Side-chain replacements in an antibody Fv against a Sinorhizobium thioredoxin family protein

The site on this thioredoxin family protein from Sinorhizobium posed a mixed chemical problem. Loops bearing nonpolar side chains and exposed backbone lay beside a helix carrying glutamates, so a binder had to cover greasy surface while accommodating polar groups and charge. All structures and outcomes here come from a computational model and remain plausible but untested predictions.

Target sequence: MPLMRVGTSNFQKEVLKSAEPVIAIFSTEGCGPCERIETDLERMATELAGKAKVVKIDIVETPELAEQYGVCALPTLAIFKDGDLIDIMVGAQPGLRSWILLFKQRRTQGDHDSKGAPHS

Starting Fv: VH: QVQLVQSGAEMKKPGSSVKVSCKASGGSISKYVIDWVRQAPGQGLEWMGGILPRLDRTKYAEKFQGRLTITADRATNTAYMELSSLRFEDTAIYYCARLDGAKDESDDTPYWGQGTLVTVSS VL: DIVMTQSPLSLPVTPGEPASISCRSNQSPNEYIEYYFFNWYLQRPGQSPQVLIYFISLRFPGVPDRFSGSGSGTDFTLKISRVEAEDVGVYYCMQMSPDPNTFGPGTKVDIK

Co-folded model of the target and the binder:
């Protein structure tokens, strides 16, 4: 079951104003690591139904969203909660499932005065 | 029409500091990464650092760590860089820029400022 | 630590002929990251740089379709299918990265 696609026209509704946390993958066609983790994310979207939403943002279709969040490599994953970006993972790193499932706890650690995007 | 407009040229002595401003005349500076890039006379482009104001996130080239501070003021739609402990090799044109090229239909934000010449001499 | 090279550093061209500029990074993709983004910029004499290509192959709006970007891994190419007089200037590639963004040294394109 493919992930919901999000672009400029539905980003505010489906991501920023979502009642649930949103996991977004920035990807494109022909990206091998993107395709592999999209398959895992499709399964997780089913498992997380009612608790979190999982969406795909294609950077060729909507490059302005990638720029707005400082995306510089593919794949990149982002976690949104209550309209705020709370974490980014650059690349399909090991431990992705654990990183996603800990999204509730990351808000207590906050976004400190860190420089630039999180390190991979 | 939106432009990135930078402050005027500066003449500085070694050891002093310079602060260069970069004002967007429309659009919102906070939506995009604003980068600072310099170009010494006869040389290529050198990335210095950048800020994503909406997320209050900054990145600096290691070479400038400790001397460079990049900030943004959302109320005045202006980004700043401040470079301290100036040296002769800091003589350059300093640009603010959006280094990505993405453009949505509602956003005419310009991509590169006109540049600010900073001359360091005794 | 990221080092970018460009080839050639100087490129004399004849109007109407194709041109090609190569850019290489020492930062390789891995099993977790397929692409680091590459952009291309043109700096015409006496002017600020301008973006031509972003995200490897996407043309900035208004850039003529004679410009195309391509590449993968560590090797990227800007092609001009038919050079025009207005295309003279210095072309820079740039790699975007969670580490610092890094410019190549530039390729000066001039009419013979």
């Amino acid at each position: 079951m493919p992930l919901m696609r999000v672009g400029t026209s539905n980003f505010q509704k489906e991501v920023l104003k979502s009642a649930e946390p949103v996991i977004a993958i920035f990807s494109t066609e022909g990206c091998g690591p993107c395709e592999r983790i999209e398959t895992d994310l499709e399964r997780m979207a089913t498992e997380l139904a009612g608790k979190a939403k999982v969406v795909k943002i294609d950077i060729v279709e909507t490059p302005e969203l990638a720029e707005q969040y400082g995306v510089c490599a593919l794949p990149t994953l982002a976690i949104f909660k209550d309209g705020d970006l709370i974490d980014i993972m650059v690349g399909a790193q090991p431990g992705l499932r654990s990183w996603i499932l800990l999204f509730k706890q990351r808000r207590t650690q906050g976004d400190h005065d860190s420089k630039g995007a999180p390190h991979s | 029409q939106v432009q990135l407009v930078q402050s005027g040229a500066e003449m500085k002595k070694p050891g002093s500091s310079v602060k260069v401003s970069c004002k967007a005349s429309g659009g919102s500076i906070s939506k995009y990464v604003i980068d600072w890039v310099r170009q010494a006379p006869g040389q290529g482009l050198e990335w210095m650092g950048g800020i994503l104001p909406r997320l209050d996130r900054t990145k600096y080239a290691e070479k400038f760590q400790g001397r460079l501070t990049i900030t943004a003021d959302r109320a005045t739609n202006t980004a700043y860089m401040e470079l301290s402990s100036l040296r002769f090799e800091d003589t350059a044109i300093y640009y603010c820029a959006r280094l990505d090229g993405a453009k949505d239909e509602s956003d005419d934000t310009p991509y590169w400022g006109q540049g600010t010449l900073v001359t360091v001499s005794s | 630590d990221i080092v970018m090279t460009q080839s050639p550093l100087s490129l004399p061209v004849t109007p109407g002929e194709p041109a090609s500029i190569s850019c290489r990074s020492n930062q390789s993709p891995n099993e977790y990251i397929e692409y680091y983004f590459f952009n291309w910029y043109l700096q015409r004499p006496g002017q600020s740089p301008q973006v031509l290509i972003y995200f490897i192959s996407l043309r900035f709006p208004g850039v003529p379709d004679r410009f195309s970007g391509s590449g993968s891994g560590t090797d990227f190419t800007l092609k001009i299918s038919r050079v025009e007089a207005e295309d003279v200037g210095v072309y820079y590639c740039m790699q975007m990265s969670p580490d610092p963004n890094t410019f190549g040294p530039g390729t000066k394109v001039d009419i013979k």

Binder residues are marked HC (heavy chain) or LC (light chain), and unmarked residues belong to the target. Numbering is sequential along each chain. Each step was compared with the baseline, the best design up to that point.

Step 1. HC aspartate 107, a CDR-H3 residue with no stable target contact, was changed to threonine. The replacement was computed to be favorable and entered the baseline. Threonine made no lasting contact either, although HC Leu55 gained packing on Tyr69 and some packing elsewhere was lost. Removing a negative charge may have suited an acidic site, but the contacts did not explain the gain.

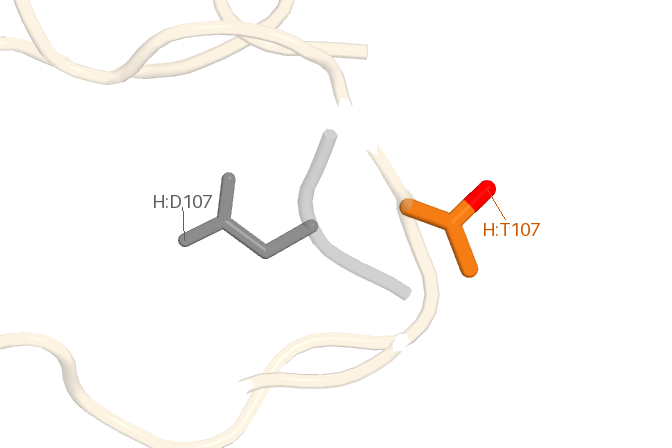
HC aspartate 107 to threonine, with the old binder overlaid on the new pose and no target residue near enough to draw; close-ups show old side chains in gray, new ones in orange and target residues in blue. Throughout, dashed lines are the polar contacts of just the one model drawn; the description keeps to bonds found in a majority of the models.

Step 2. LC tyrosine 32 to leucine altered a CDR-L1 residue that packed against Ala92 and Pro94 and shared a backbone hydrogen bond with Ala92. The design scored far below the baseline and was dropped. The model could no longer place the binder with confidence. A flat ring lying against proline may have held this loop in a way that branched leucine could not.

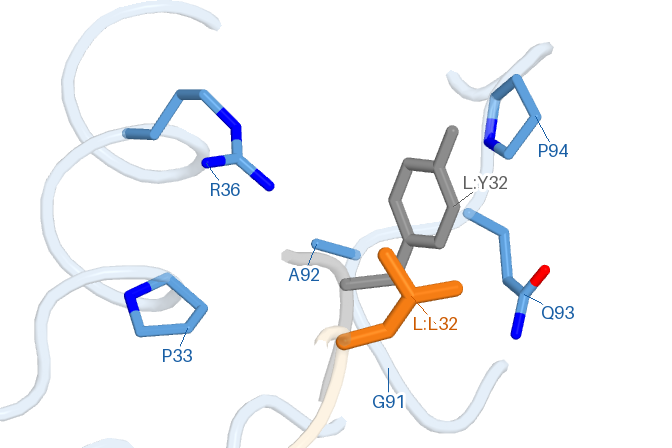
LC tyrosine 32 to leucine, shown with target Gly91, Ala92, Gln93 and Pro94.

Step 3. HC aspartate 100 to tyrosine replaced a CDR-H3 carboxylate that sat against the like charge of Glu67. The modelled interface improved, and the tyrosine was kept. It packed on Glu67, Gly70 and Val71 and hydrogen-bonded to the backbone of the latter two. The gain probably combined relief of charge repulsion with a ring long enough to carry a hydroxyl to the exposed main chain.

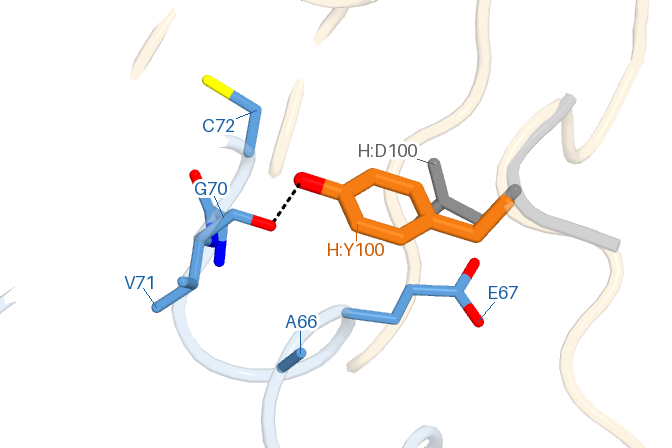
HC aspartate 100 to tyrosine, shown with target Glu67, Gly70 and Val71.

Step 4. HC arginine 98, the CDR-H3 residue forming a salt bridge with Glu67, was changed to asparagine. This was computed to be strongly unfavorable, and arginine stayed. Asparagine still hydrogen-bonded to Glu67, but a neutral amide was apparently a poor substitute for a positive charge beside this carboxylate.

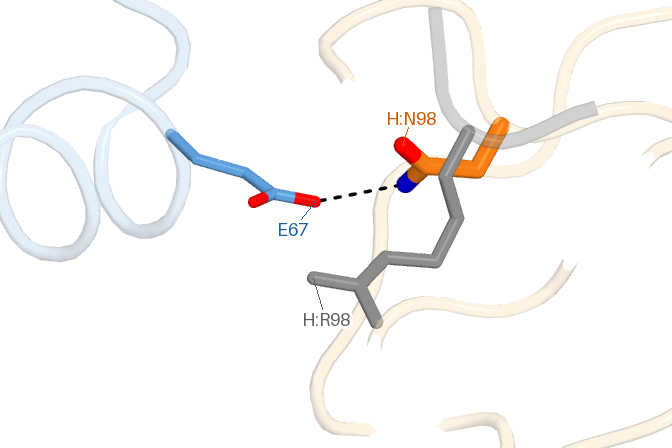
HC arginine 98 to asparagine, shown with target Glu67.

Step 5. Three replacements came together: HC arginine 54 to asparagine, HC leucine 55 to glycine and LC isoleucine 33 to leucine. In CDR-H2, the arginine had grazed Gln68 and Tyr69 and the leucine had packed on Tyr69 and Leu85; the isoleucine had rested on Val90. The combination scored far below the baseline and was discarded. LC Leu33 reached Ala73, Val90 and Gly91, but HC Asn54 only brushed Gln68, HC Gly55 held no contact, and HC Leu52 left Tyr69. Uncovering the nonpolar Tyr69 and Leu85 patch was a plausible cost, though no replacement was isolated.

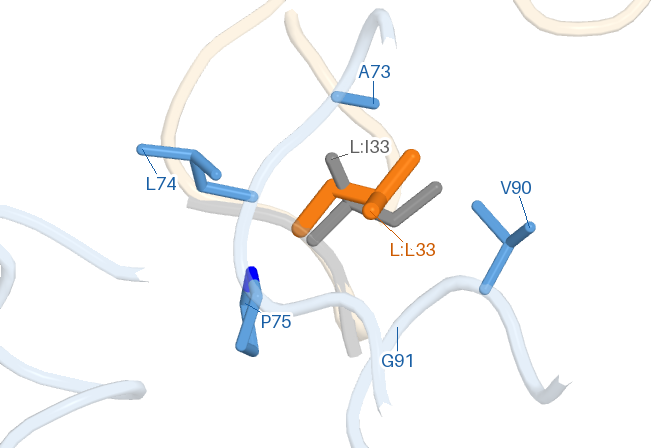
LC isoleucine 33 to leucine, shown with target Ala73, Val90 and Gly91.

Step 6. HC tyrosine 100 to arginine was combined with LC phenylalanine 37 to tryptophan and LC proline 98 to leucine. The tyrosine had spanned Glu67, Gly70 and Val71. The phenylalanine, in CDR-L1, had packed on Ile59, Ala66, Val71, Cys72 and Leu74, and the proline, in CDR-L3, on Cys72 and Val90. The modelled interface deteriorated sharply, and none was retained. HC Arg100 kept Glu67 packing and a hydrogen bond to Val71 but lost Gly70. LC Trp37 lay on Ile59, Pro63 and Cys72, while LC Leu98 had no stable contact. The loss could not be assigned to any one change.

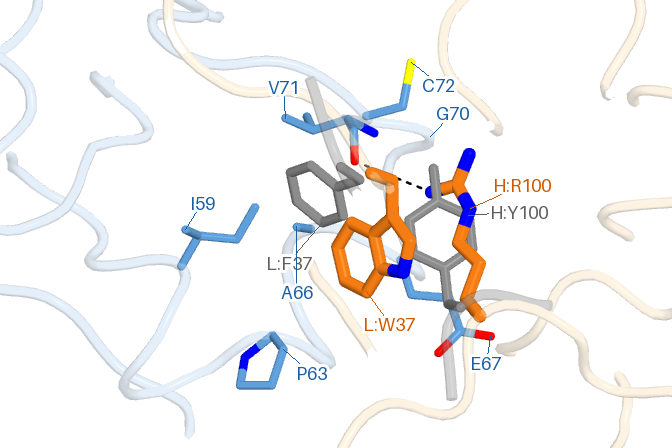
LC phenylalanine 37 to tryptophan and HC tyrosine 100 to arginine, shown with target Ile59, Pro63, Glu67, Gly70, Val71 and Cys72.

Step 7. HC tyrosine 100, hydrogen-bonded to the Gly70 and Val71 backbone, was changed to methionine alone. The result fell far below the baseline, so tyrosine remained. Methionine packed only on Glu67. Being uncharged was evidently not enough here, and the ring and its hydroxyl probably contributed in their own right.

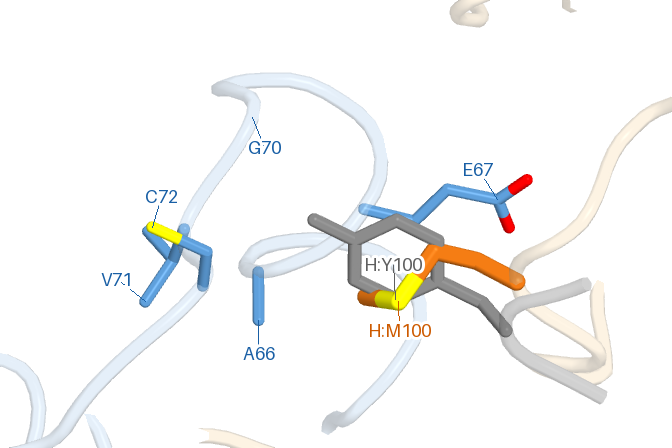
HC tyrosine 100 to methionine, shown with target Glu67, Gly70 and Val71.

Step 8. LC proline 98 to leucine was tried by itself, at the contact with Cys72 and Val90. It was computed to be unfavorable and was not adopted. Leucine found no steady partner, and HC Tyr100 lost its packing and hydrogen bond at Gly70. Proline's restricted backbone may have shaped CDR-L3 to fit this surface.

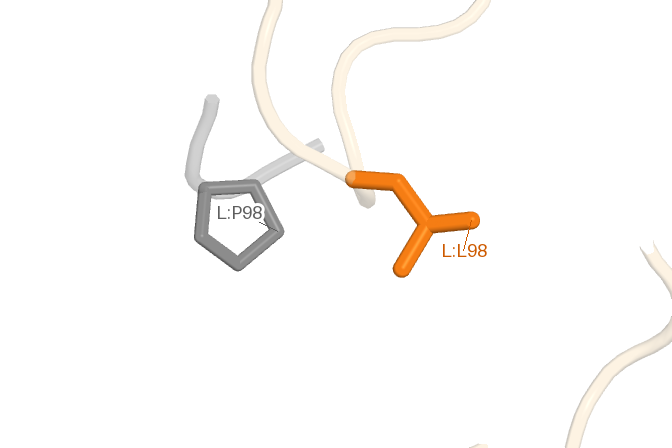
LC proline 98 to leucine, with the old binder overlaid on the new pose and no target residue near enough to draw.

Step 9. LC tyrosine 54, a framework residue resting on Pro63, was changed to tryptophan. The design scored about level with the baseline, which stood. The larger ring kept Pro63 and also reached Ile59. The position appeared to accept either aromatic, with no evident reward for extra coverage.

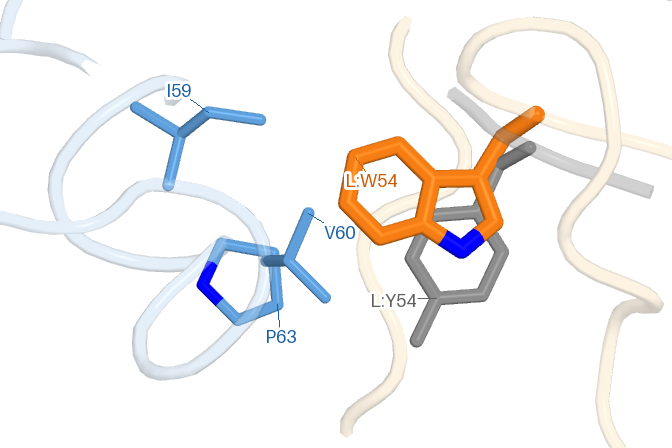
LC tyrosine 54 to tryptophan, shown with target Ile59, Val60 and Pro63.

Step 10. HC arginine 54 to isoleucine, LC tyrosine 32 to isoleucine and LC tyrosine 35 to tryptophan were made together. The arginine had lightly met Gln68 and Tyr69, and LC Tyr32 had lain along Gly91 to Pro94. LC Tyr35 had packed on Thr28, Cys31 and Leu74, with a backbone hydrogen bond to Leu74. The set was computed to be highly unfavorable and was rejected. No reliable binding pose emerged. As in step 2, an aliphatic residue had displaced LC Tyr32, which may have been enough, so the other replacements could not be judged.

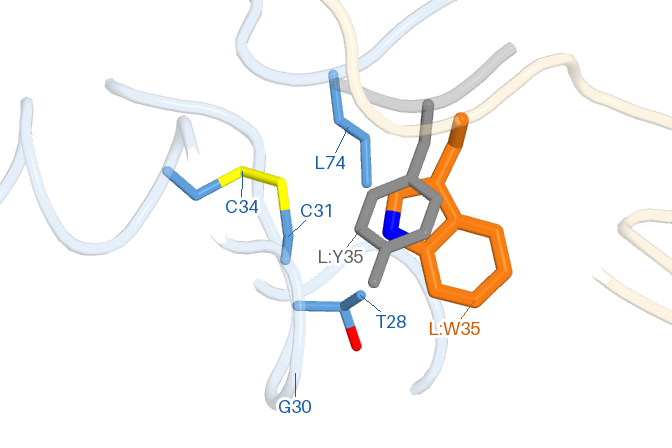
LC tyrosine 35 to tryptophan, shown with target Thr28, Cys31 and Leu74.

Step 11. HC leucine 55 to tyrosine placed a ring where leucine had covered Tyr69 and Leu85. The modelled interface was essentially unchanged in quality, and leucine was retained. Tyrosine packed on the same residues, suggesting that either kind of bulky side chain could cover this patch.

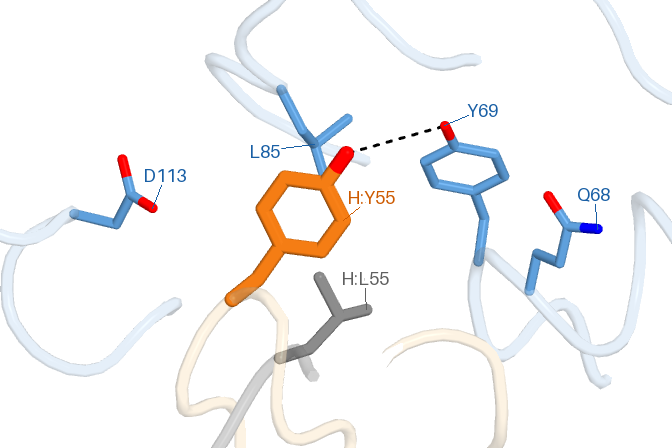
HC leucine 55 to tyrosine, shown with target Gln68, Tyr69 and Leu85.

Step 12. HC tyrosine 32 to glutamate accompanied LC phenylalanine 37 to tryptophan and LC phenylalanine 55 to isoleucine. The CDR-H1 tyrosine had packed on Glu67. LC Phe37 had covered Ile59, Ala66, Val71, Cys72 and Leu74, and LC Phe55, in CDR-L2, had touched Thr28, Ile59, Val60 and Leu74. This design scored above the baseline and replaced it. LC Trp37 packed on Ile59, Ala66 and Cys72, without the former backbone hydrogen bond to Cys72, and LC Ile55 kept only Ile59. HC Glu32 scarcely met Glu67, on which HC Val33 now packed. The smaller isoleucine may have made room for tryptophan, but the contacts gave no clear explanation, and the credit belonged to the set.

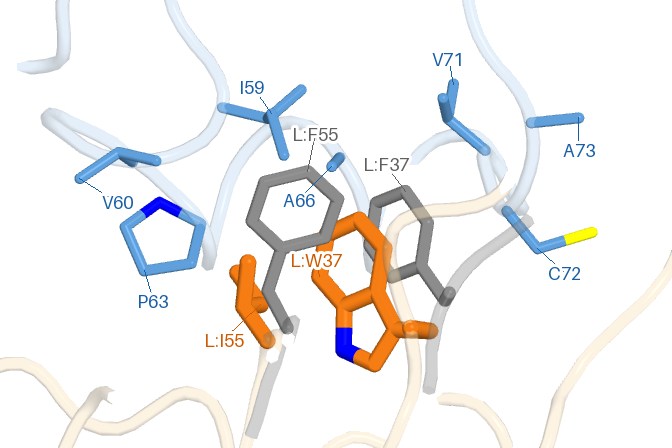
LC phenylalanine 37 to tryptophan and LC phenylalanine 55 to isoleucine, shown with target Ile59, Val60, Ala66 and Cys72.

Step 13. The replacements were HC tyrosine 100 to histidine, LC leucine 58 to lysine and LC proline 98 to tyrosine. The old residues had contacted Glu67, Gly70 and Val71; Val60; and Cys72 and Ala73, respectively. A large deterioration of the modelled interface followed, and the baseline was kept. HC His100 packed on Glu67 and Cys72 without the backbone hydrogen bonds. LC Lys58 hydrogen-bonded to the Val60 backbone, and LC Tyr98 made no stable contact. The losses at HC 100 and LC 98 resembled steps 7 and 8, and both may have contributed.

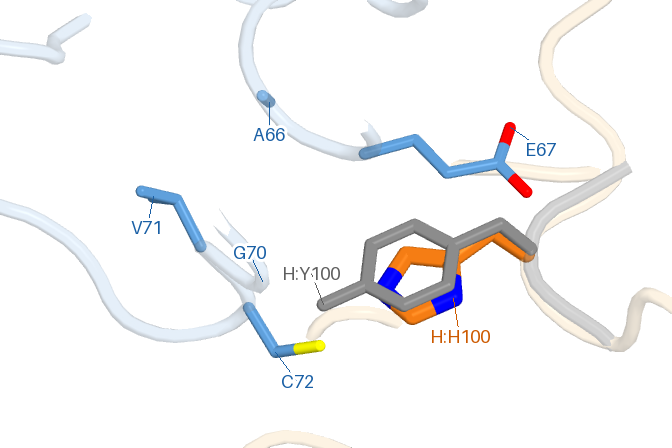
HC tyrosine 100 to histidine, shown with target Glu67, Gly70, Val71 and Cys72.

Step 14. HC leucine 52 to asparagine, HC tyrosine 100 to asparagine and LC leucine 58 to arginine were combined. HC Leu52 had packed on Gln68 and Tyr69, HC Tyr100 on Glu67, Gly70 and Val71, and LC Leu58 on Val60. Scoring far below the baseline, the design was set aside. HC Asn52 only skimmed Tyr69, and HC Asn100 kept only Glu67. LC Arg58 packed on Val60 and Pro63 and hydrogen-bonded to the Val60 backbone. The short amides probably gave up more than arginine could restore, although the effects were not separated.

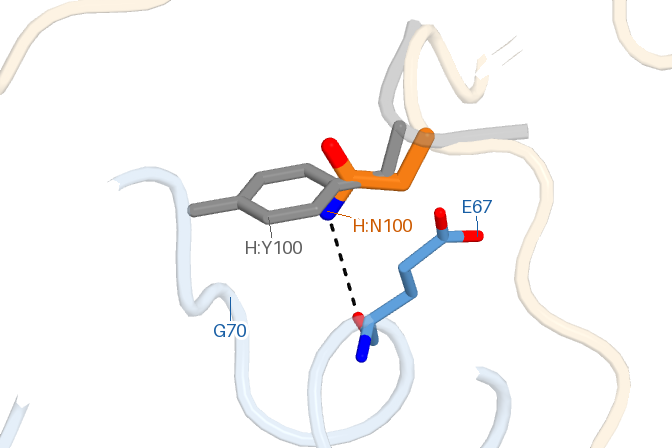
HC tyrosine 100 to asparagine, with the old binder overlaid on the new pose, shown with target Glu67 and Gly70.

Step 15. HC aspartate 56, in CDR-H2 and without a steady target contact, was changed to asparagine. The replacement was computed to be about neutral and was not carried forward. Asparagine also stayed clear of the target. Read alongside step 1, this suggested that removing negative charge was not helpful everywhere.

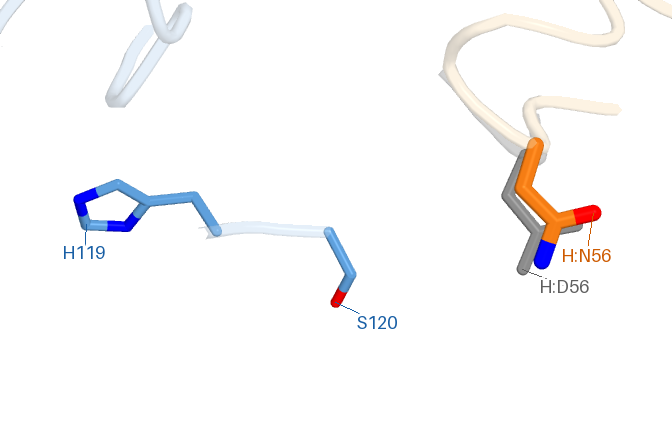
HC aspartate 56 to asparagine, shown with target His119 and Ser120.

Step 16. LC proline 98, packed on Cys72 and Ala73, was changed to isoleucine. The modelled interface deteriorated greatly, and proline stayed. Isoleucine made no lasting contact, LC Met96 left Cys72, and HC Tyr100 lost its hold on Val71. Leucine, tyrosine and isoleucine had all lost contact here, which pointed to a need for proline's compact shape or backbone constraint.

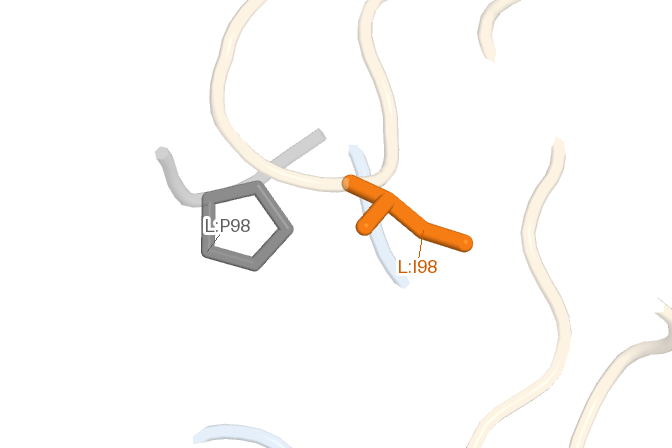
LC proline 98 to isoleucine, with the old binder overlaid on the new pose and no target residue near enough to draw.

The best design was that of step 12, which scored far above the start and had a confidently predicted interface. It carried HC Glu32, Tyr100 and Thr107, with LC Trp37 and Ile55.

Final Fv: VH: QVQLVQSGAEMKKPGSSVKVSCKASGGSISKEVIDWVRQAPGQGLEWMGGILPRLDRTKYAEKFQGRLTITADRATNTAYMELSSLRFEDTAIYYCARLYGAKDESTDTPYWGQGTLVTVSS VL: DIVMTQSPLSLPVTPGEPASISCRSNQSPNEYIEYYWFNWYLQRPGQSPQVLIYIISLRFPGVPDRFSGSGSGTDFTLKISRVEAEDVGVYYCMQMSPDPNTFGPGTKVDIK

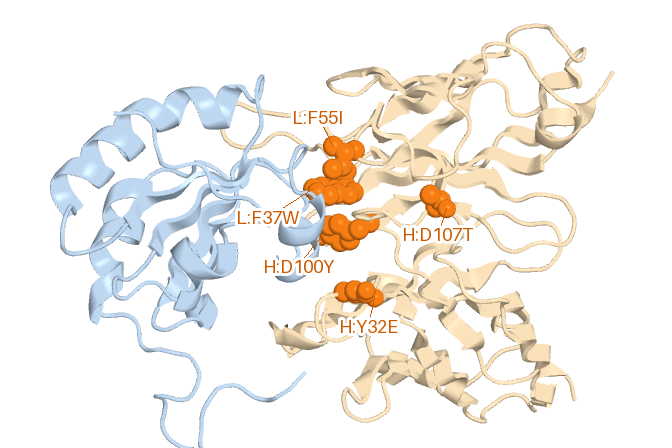
The final complex, with the target in pale blue, the binder in pale orange and side chains differing from the start as orange spheres.

Around Glu67, the predictions favored arginine at HC 98 for the salt bridge and tyrosine at HC 100 to reach the Gly70 and Val71 backbone. They also favored tyrosine at LC 32 against Ala92 and Pro94, and proline at LC 98 beside Cys72 and Ala73. CDR-L1 supplied backbone hydrogen bonds to Leu74 and Ala92 and an aromatic at LC 37 over Ile59, Ala66 and Cys72, with tryptophan favored only in company with LC Ile55 and HC Glu32. Leucine or tyrosine at HC 55 served equally on Tyr69 and Leu85, as did tyrosine or tryptophan at LC 54 on Pro63.

The predictions argued against aspartate or methionine at HC 100, a neutral amide at HC 98, an aliphatic residue at LC 32 and larger side chains at LC 98. Less certainly, since it was only tried in combinations, they also disfavored shrinking the CDR-H2 leucines that covered Tyr69.